# Side-chain swaps in a minibinder against a DinB family protein

The target is a DinB family protein from Anaerolineales.

Target sequence: MTIEQDFVTNLHQLMGETFEKPIGIYLDKDTSLFQTLEAVSADEASIPVGKKCASLAAQVAHVTFYIESFERFALQGDTSPRDWGEIWRTVEKVTPQEWEALKDKLRQAYQRMDRLFHENKMWNEDTIGGSLSIVVHTAYHLGEIRQALCVLKK

Starting binder sequence: NSLKAFLIILIIFLRAEEIERFGDDEEERKELKEFYEEQKKKNGKRNKLFQFMFIQIRSILYNR

The predicted pose of the binder on its target:
Amino acid sequence: MTIEQDFVTNLHQLMGETFEKPIGIYLDKDTSLFQTLEAVSADEASIPVGKKCASLAAQVAHVTFYIESFERFALQGDTSPRDWGEIWRTVEKVTPQEWEALKDKLRQAYQRMDRLFHENKMWNEDTIGGSLSIVVHTAYHLGEIRQALCVLKK
Amino acid sequence: NSLKAFLIILIIFLRAEEIERFGDDEEERKELKEFYEEQKKKNGKRNKLFQFMFIQIRSILYNR
Repeated sequence: MTIEQDFVTNLHQLMGETFEKPIGIYLDKDTSLFQTLEAVSADEASIPVGKKCASLAAQVAHVTFYIESFERFALQGDTSPRDWGEIWRTVEKVTPQEWEALKDKLRQAYQRMDRLFHENKMWNEDTIGGSLSIVVHTAYHLGEIRQALCVLKK
Repeated sequence: NSLKAFLIILIIFLRAEEIERFGDDEEERKELKEFYEEQKKKNGKRNKLFQFMFIQIRSILYNR
């Protein structure tokens, strides 16, 4: 078993735990991103917790945008600057149909990135760093989402 | 060392996200810009991922 093989195994476990289902690495039972979002209604997703805070709908859109930005970098070498503020300025309230579409877009982006990680043959400084950033960035926002949901659910 | 440099860049990105999301604190933005420029001088040409990250961070910190 090589160090690279150990890294890839742990990356897949972290991806699965973070997005799909915890196995006890760092998350409690039933606290993955998709499990968390399943408990969130469109009305709850539309409420910013605090006057200047993002809604959960905006948070989900932002996590998707991060994944897609790294996908473009990985597949096309696209390093062009993106508007990281657009979602914060434009996304707040969603209908039930829009909320389901945002969650579906997130799931599809995750599935494409997970497939990229499984198919990747070249693990180097770029791909190791990039893959870890997906896990870390998503977990960071998951913590924010769960704390906001704690407030919303009273 | 390579992991440490990357983690520092990721931290800068997350703090820039917070400034963009929660509104502008001019002193906090100035401090982050100074730290960004220091790190870019040290690691800006390290590899393609670092270049990508510094470009995205710049678009947040210096964007109107």

All structures and binding outcomes described here come from computation, not from experiment.

## 1. F22N

The first design makes the swap F22N in helix 1 of the binder, where the phenylalanine rests against target C53. Were the binder to take on this swap, the predicted result would be an improvement in binding.

The asparagine only grazes target K52, so new contacts do not explain the gain. A small polar group may simply suit this peripheral site better than an aromatic ring. F22N is carried forward into the parent sequence, the best design so far, on which further swaps are made.

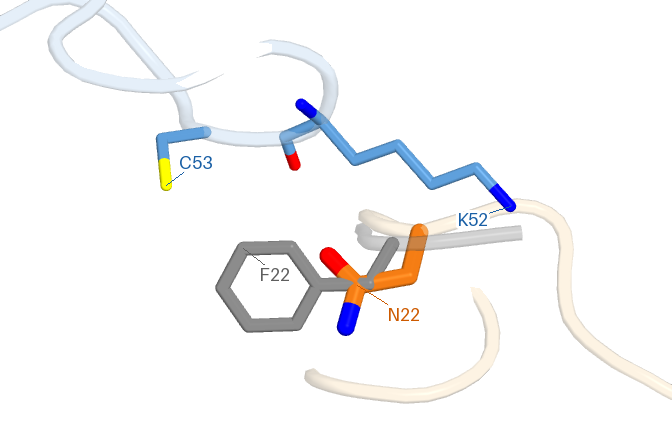
F22N beside target K52 and C53, with the old side chain in gray, the new one in orange and target residues in blue. In every panel, a dashed line is a polar contact in that particular model; a bond that most other predictions lack is treated as absent in the text.

## 2. L10I

L10I changes the branching of a helix 1 leucine that lies against target S133 and V136. According to the structural model, the swap leaves predicted binding essentially unaffected.

Isoleucine keeps the contact with S133 but no longer reaches V136. A hydrophobic side chain of the same size apparently serves about as well. The parent sequence keeps L10.

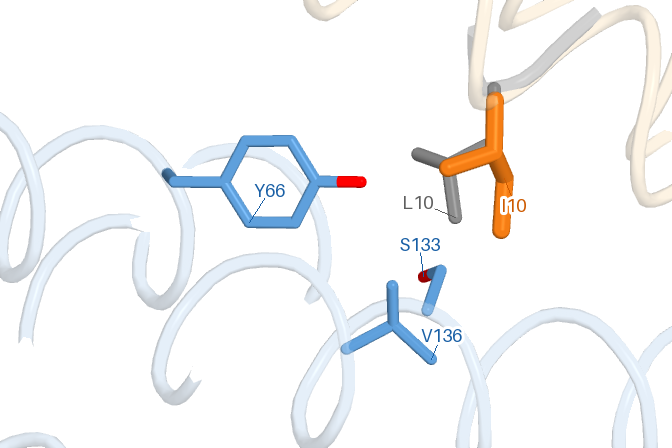
L10I with target Y66, S133 and V136.

## 3. L49M/F52W

L49M/F52W alters two residues in helix 3. The leucine sits among target F70, F73, D126, G129 and G130, and the phenylalanine meets target S69, F70, F73 and T79. Under these swaps, the computed affinity hardly moves.

Methionine keeps the backbone hydrogen bond to D126 but loses G129, while tryptophan adds target Y66. Binder M53 also parts from target F70. Both replacements are large and hydrophobic, which probably suits this aromatic patch, although opposing effects could be cancelling. Neither is kept.

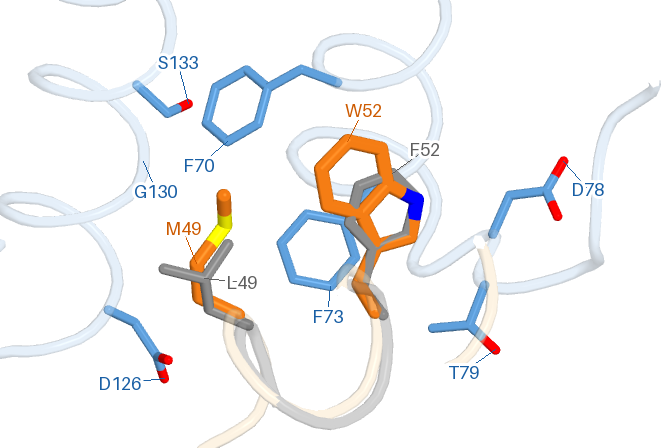
L49M/F52W among target F70, F73, D78, T79, D126, G130 and S133.

## 4. I55T

I55T puts a smaller, more polar residue in helix 3, where isoleucine touches target T79 and P81. Once it is made, the binder is expected to grip the target about as tightly as the parent sequence does.

Threonine retains only P81, and binder S59 loses its own contact with that proline. These contacts seem to contribute little. I55 stays.

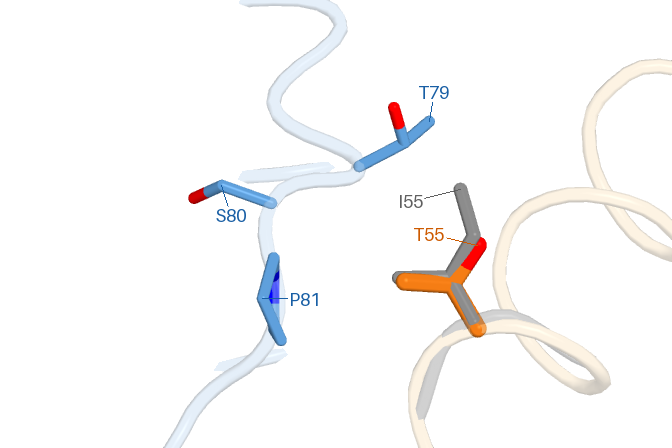
I55T next to target T79, S80 and P81.

## 5. E20D

E20D shortens a helix 1 glutamate that lies against target G85 and W88 and forms a salt bridge with R89, close to the like charge of target D83. Were the binder to adopt it, no real change in binding would be predicted.

Aspartate merely brushes target W84, G85 and W88, and the salt bridge is gone. The lost attraction may be offset by relief from D83, or the bridge may be worth little. The swap is not retained.

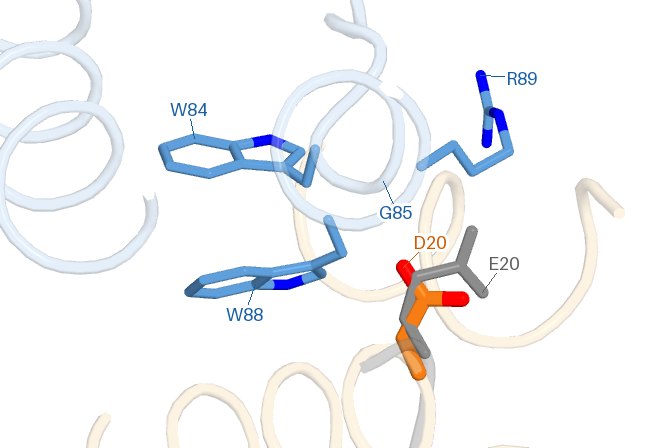
E20D with target W84, G85, W88 and R89.

## 6. K48Y

K48Y replaces a helix 3 lysine that leans on target F73. In the structural model, the swap leaves predicted binding much as it was.

Tyrosine also meets F73 and gains a backbone hydrogen bond to target D126, while binder N47 settles against target E125. The ring appears to offer no advantage over the aliphatic stem of lysine, and K48 remains.

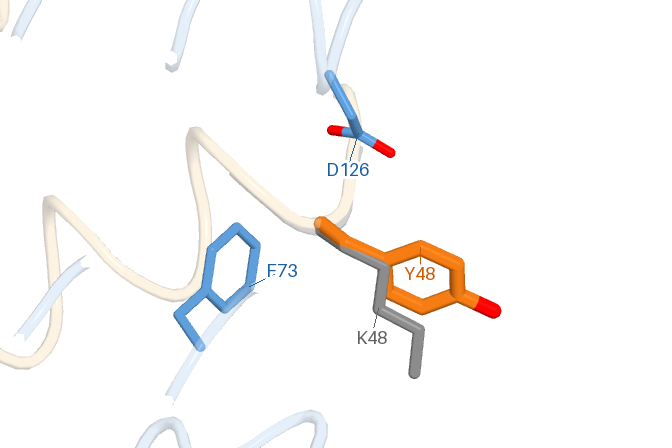
K48Y beside target F73 and D126.

## 7. E17Q

E17Q removes the charge from a helix 1 glutamate that hydrogen-bonds to target H62, H137 and H141. Under this swap, the predicted affinity moves downward.

Glutamine touches target H62 and W84 and bonds to W88, but the hydrogen bonds to the histidines disappear. Binder L49, F52 and M53 all lose target F70 as well. A carboxylate accepts hydrogen bonds through both oxygens, and the histidine cluster probably favors this, along with the negative charge, over a similarly shaped amide. The parent sequence keeps E17.

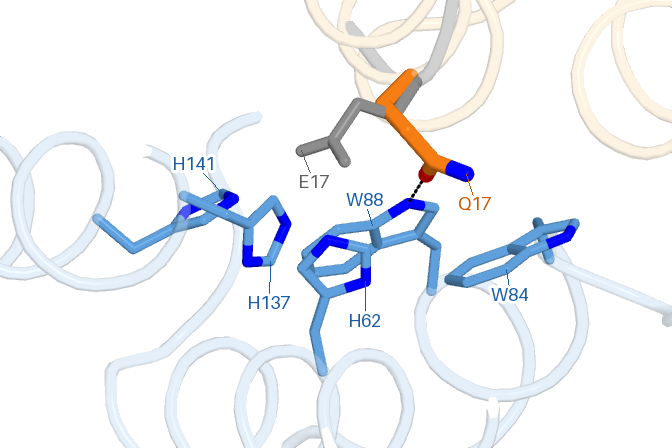
E17Q among target H62, W84, W88, H137 and H141.

## 8. F13Q

F13Q places an amide in helix 1, where phenylalanine nestles against target Y66, W84 and H137. With this swap made, the binder is predicted to hold the target more loosely than the parent sequence does.

Glutamine makes only glancing contact with Y66 and W84, and binder M53 comes away from target F70. A flexible polar chain is likely a poor substitute for a broad nonpolar face among these rings. The swap is discarded.

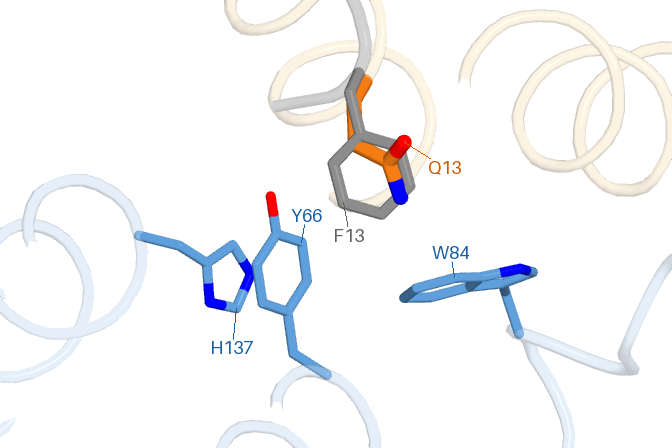
F13Q with target Y66, W84 and H137.

## 9. F13Q/D24G

F13Q/D24G pairs the same replacement of the ring with a change at a binder loop aspartate that has no stable contact with the target. Were the binder to take on both, the expected result would be a loss of binding strength.

Binder Q13 now rests on target Y66 alone, and G24 stays clear of the target. Binder F6 picks up target L132, while M53 again loses target F70. Since F13Q is unfavorable by itself, it probably accounts for the decline, which glycine does not rescue. Neither swap is kept.

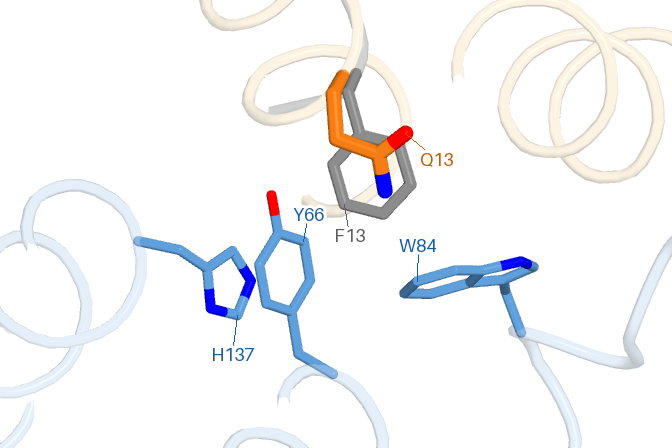
The F13Q swap of this design, with target Y66, W84 and H137.

## 10. Q56F

Q56F replaces a helix 3 glutamine that hydrogen-bonds to the backbone of target T79, S80 and R82, and both bonds to and lies against target W84. According to the structural model, the swap sharply decreases predicted binding.

Phenylalanine touches target S69, R82 and W84 but cannot make any of those hydrogen bonds. Binder L49 and M53 lose target F70, and binder I55 loses target P81. The amide, being both donor and acceptor, seems to fasten the target loop to helix 3 in a way that nonpolar bulk cannot. Q56 stays.

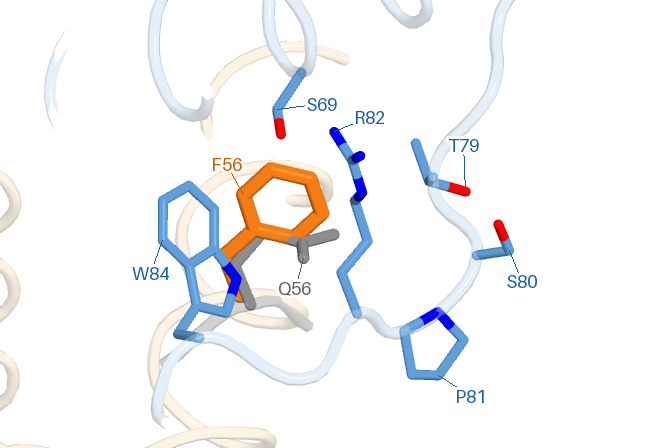
Q56F with target S69, T79, S80, P81, R82 and W84.

## 11. E17L/L49R

E17L/L49R changes both the glutamate bonded to the target histidines and the leucine lodged among target F70, F73, D126, G129 and G130. Under this pair, the computed affinity falls steeply.

Binder L17 contacts target Y66 and W84, with no bonds to the histidines. Binder R49 gains a salt bridge with D126 but gives up F70 and G130. Other contacts shift too, with binder L14 leaving target Y140. The lost histidine bonds plausibly matter, as with E17Q, and a charge beside the aromatic patch may add to the cost, but the two effects cannot be separated. Both swaps are dropped.

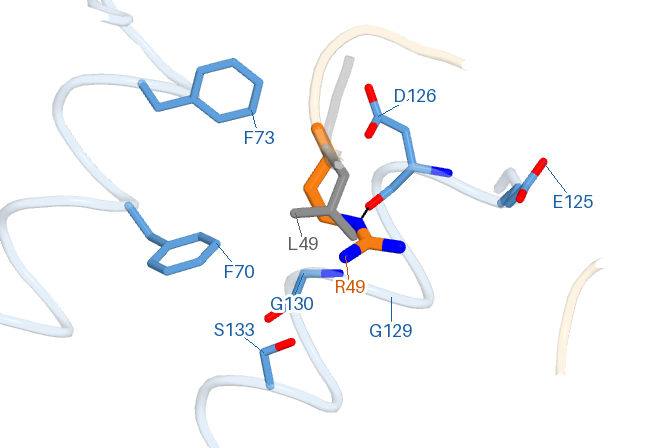
L49R among target F70, F73, E125, D126, G129, G130 and S133.

## 12. S2F

S2F enlarges a serine near the start of helix 1 that touches and hydrogen-bonds to target E125. Once it is made, the binder is expected to grip the target more tightly than the parent sequence does.

Phenylalanine gives up the hydrogen bond and spreads across target E125 and G129, while binder K48 gains a backbone hydrogen bond to target D126. Glycine leaves an open surface on a helix, and covering it may be worth more than a bond that water could also supply. S2F joins the parent sequence.

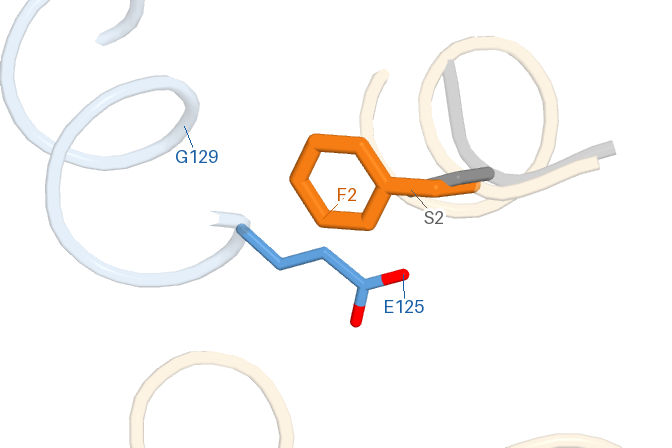
S2F beside target E125 and G129.

## 13. F6L/L7F

F6L/L7F exchanges neighboring residues in helix 1. Binder F6 lies on target G129 and S133, whereas L7 has no lasting contact. Were the binder to accept the exchange, the predicted result would be stronger binding.

The new leucine keeps G129 and trades S133 for target L132, and the new phenylalanine reaches target V136. Both now meet nonpolar side chains, which may improve the fit along this target helix, although this design alone cannot apportion the credit. Both swaps are carried forward.

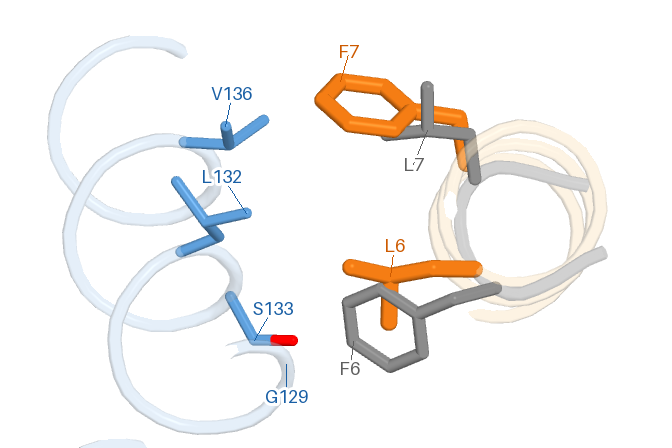
F6L/L7F along target G129, L132, S133 and V136.

## 14. L10I

L10I returns in the updated parent sequence, where the leucine still contacts target S133 and V136. The structural model predicts that it leaves binding about the same.

This time isoleucine holds both contacts, and binder L14 and E17 each come up against target H137. As before, the site seems indifferent to where the side chain branches. L10 is retained.

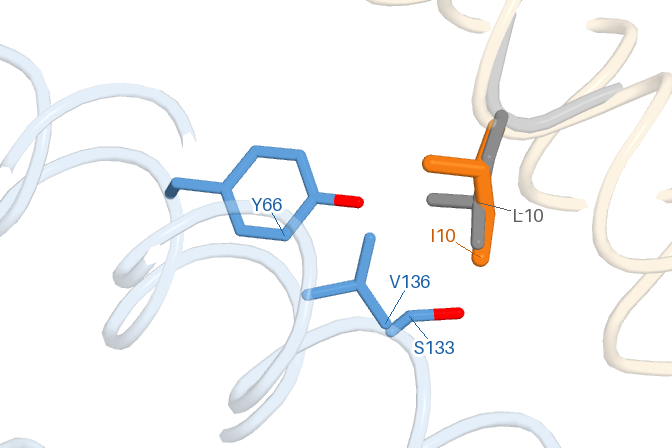
L10I shown against target Y66, S133 and V136.

## 15. N22Q/S59A

N22Q/S59A lengthens the helix 1 asparagine that skims target K52 and trims a helix 3 serine that touches target P81 and bonds to the backbone of R82. Under these swaps, the modelled affinity stays roughly level.

Glutamine makes fuller contact with K52, and alanine keeps P81 without the hydrogen bond. Either both changes are minor or they offset each other. Neither is adopted.

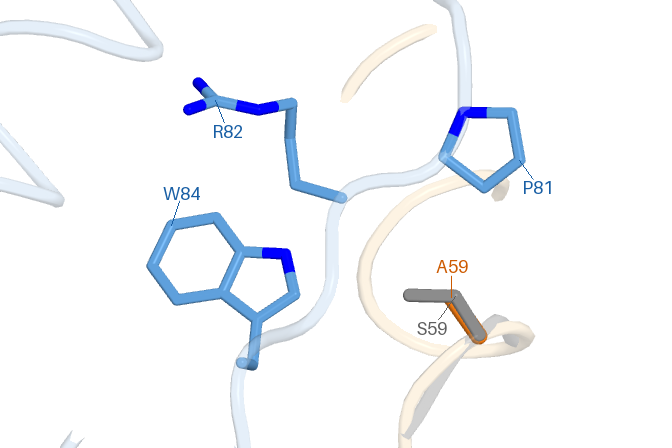
S59A with target P81, R82 and W84.

## 16. F7L

F7L restores the original leucine in helix 1, removing the ring that touches target V136. Once this is done, the binder is predicted to hold the target about as firmly as the parent sequence does.

Leucine again has no persistent contact. Because binder L6 is still present, the result suggests that F6L supplies most of the gain from F6L/L7F. The reversal brings no benefit, so F7 stays.

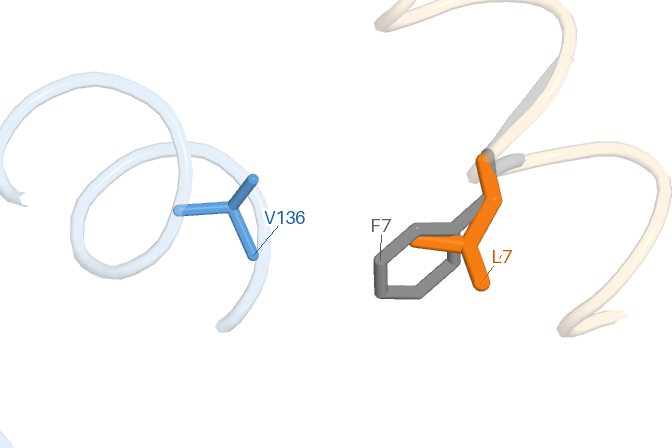
F7L beside target V136.

## 17. I55L

I55L reshapes the helix 3 residue lying on target T79 and P81. Were the binder to take it on, computed binding would be essentially unchanged.

Leucine keeps T79 and loses P81, the reverse of threonine, and binder E17 gains packing against target H137. Neither loop contact therefore appears essential by itself. The parent sequence keeps I55.

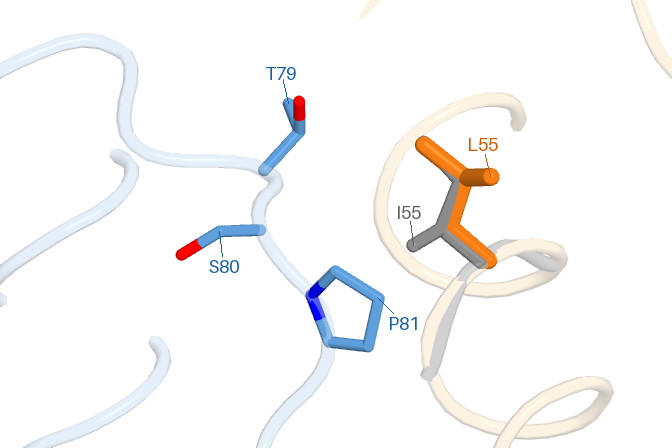
I55L next to target T79, S80 and P81.

## 18. E20A

E20A cuts back the helix 1 glutamate that contacts target G85 and W88 and pairs with R89. According to the structural model, this has no appreciable effect on predicted binding.

Alanine scarcely reaches G85 and W88 and cannot form a salt bridge. Taken with E20D, this implies that the pairing with R89 adds little, perhaps because water competes for both charges. The swap is not carried forward.

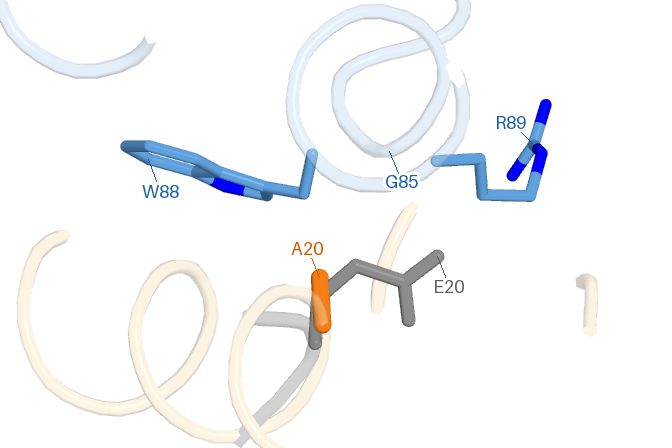
E20A with target G85, W88 and R89.

## 19. F52I

F52I puts a smaller, branched side chain in helix 3, where the ring spans target S69, F70, F73 and T79. Under this swap, the expected affinity declines.

Isoleucine reaches only F73 and T79. Binder L49 also loses target F70 and F73, and M53 loses target F70. Since tryptophan is tolerated here alongside L49M, a large aromatic group is probably what holds this hydrophobic cluster together. F52 is kept.

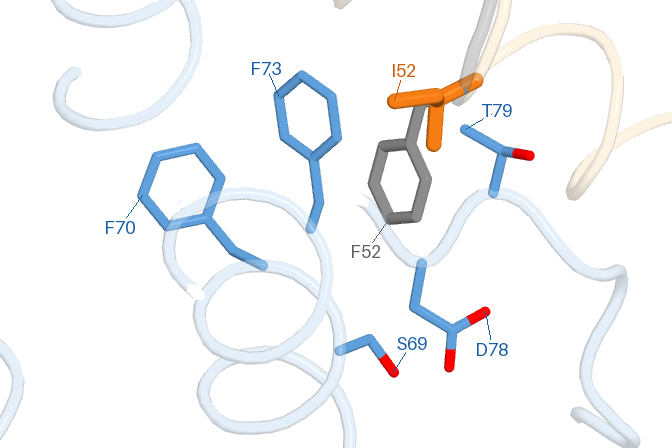
F52I among target S69, F70, F73, D78 and T79.

## The final design and the preferences of the target

The best design overall carries S2F/F6L/L7F/F22N. It is predicted to bind far better than the starting binder, and its interface is modelled with confidence.

Final binder sequence: NFLKALFIILIIFLRAEEIERNGDDEEERKELKEFYEEQKKKNGKRNKLFQFMFIQIRSILYNR

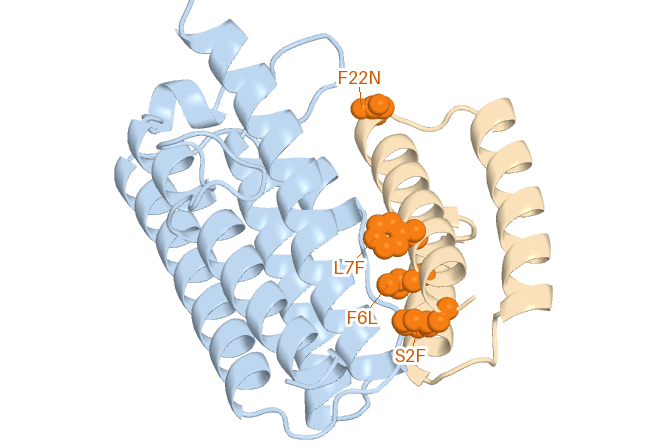
The whole final complex, with the target in pale blue, the binder in pale orange and the side chains of S2F/F6L/L7F/F22N as orange spheres.

The predictions favor two polar anchors on the binder: a glutamate at position 17 facing target H62, H137 and H141, and a glutamine at 56 bonding to the target loop from T79 to W84. Around them, they favor aromatic rings at 13, against target Y66 and W84, and at 52, against target F70 and F73. A hydrophobic residue probably suits position 49, though it is only varied in combination.

The predicted gains lie toward the ends of helix 1: phenylalanine at 2 over target G129, most likely leucine at 6 against target L132, and a polar amide in place of the ring at 22. Binder positions 7, 10, 20, 48, 55 and 59 tolerate the swaps tried, and an extra contact there does not reliably help. What the predictions disfavor is neutralizing the carboxylate at 17, trading the hydrogen bonds at 56 for nonpolar bulk, or removing the ring at 13 or 52.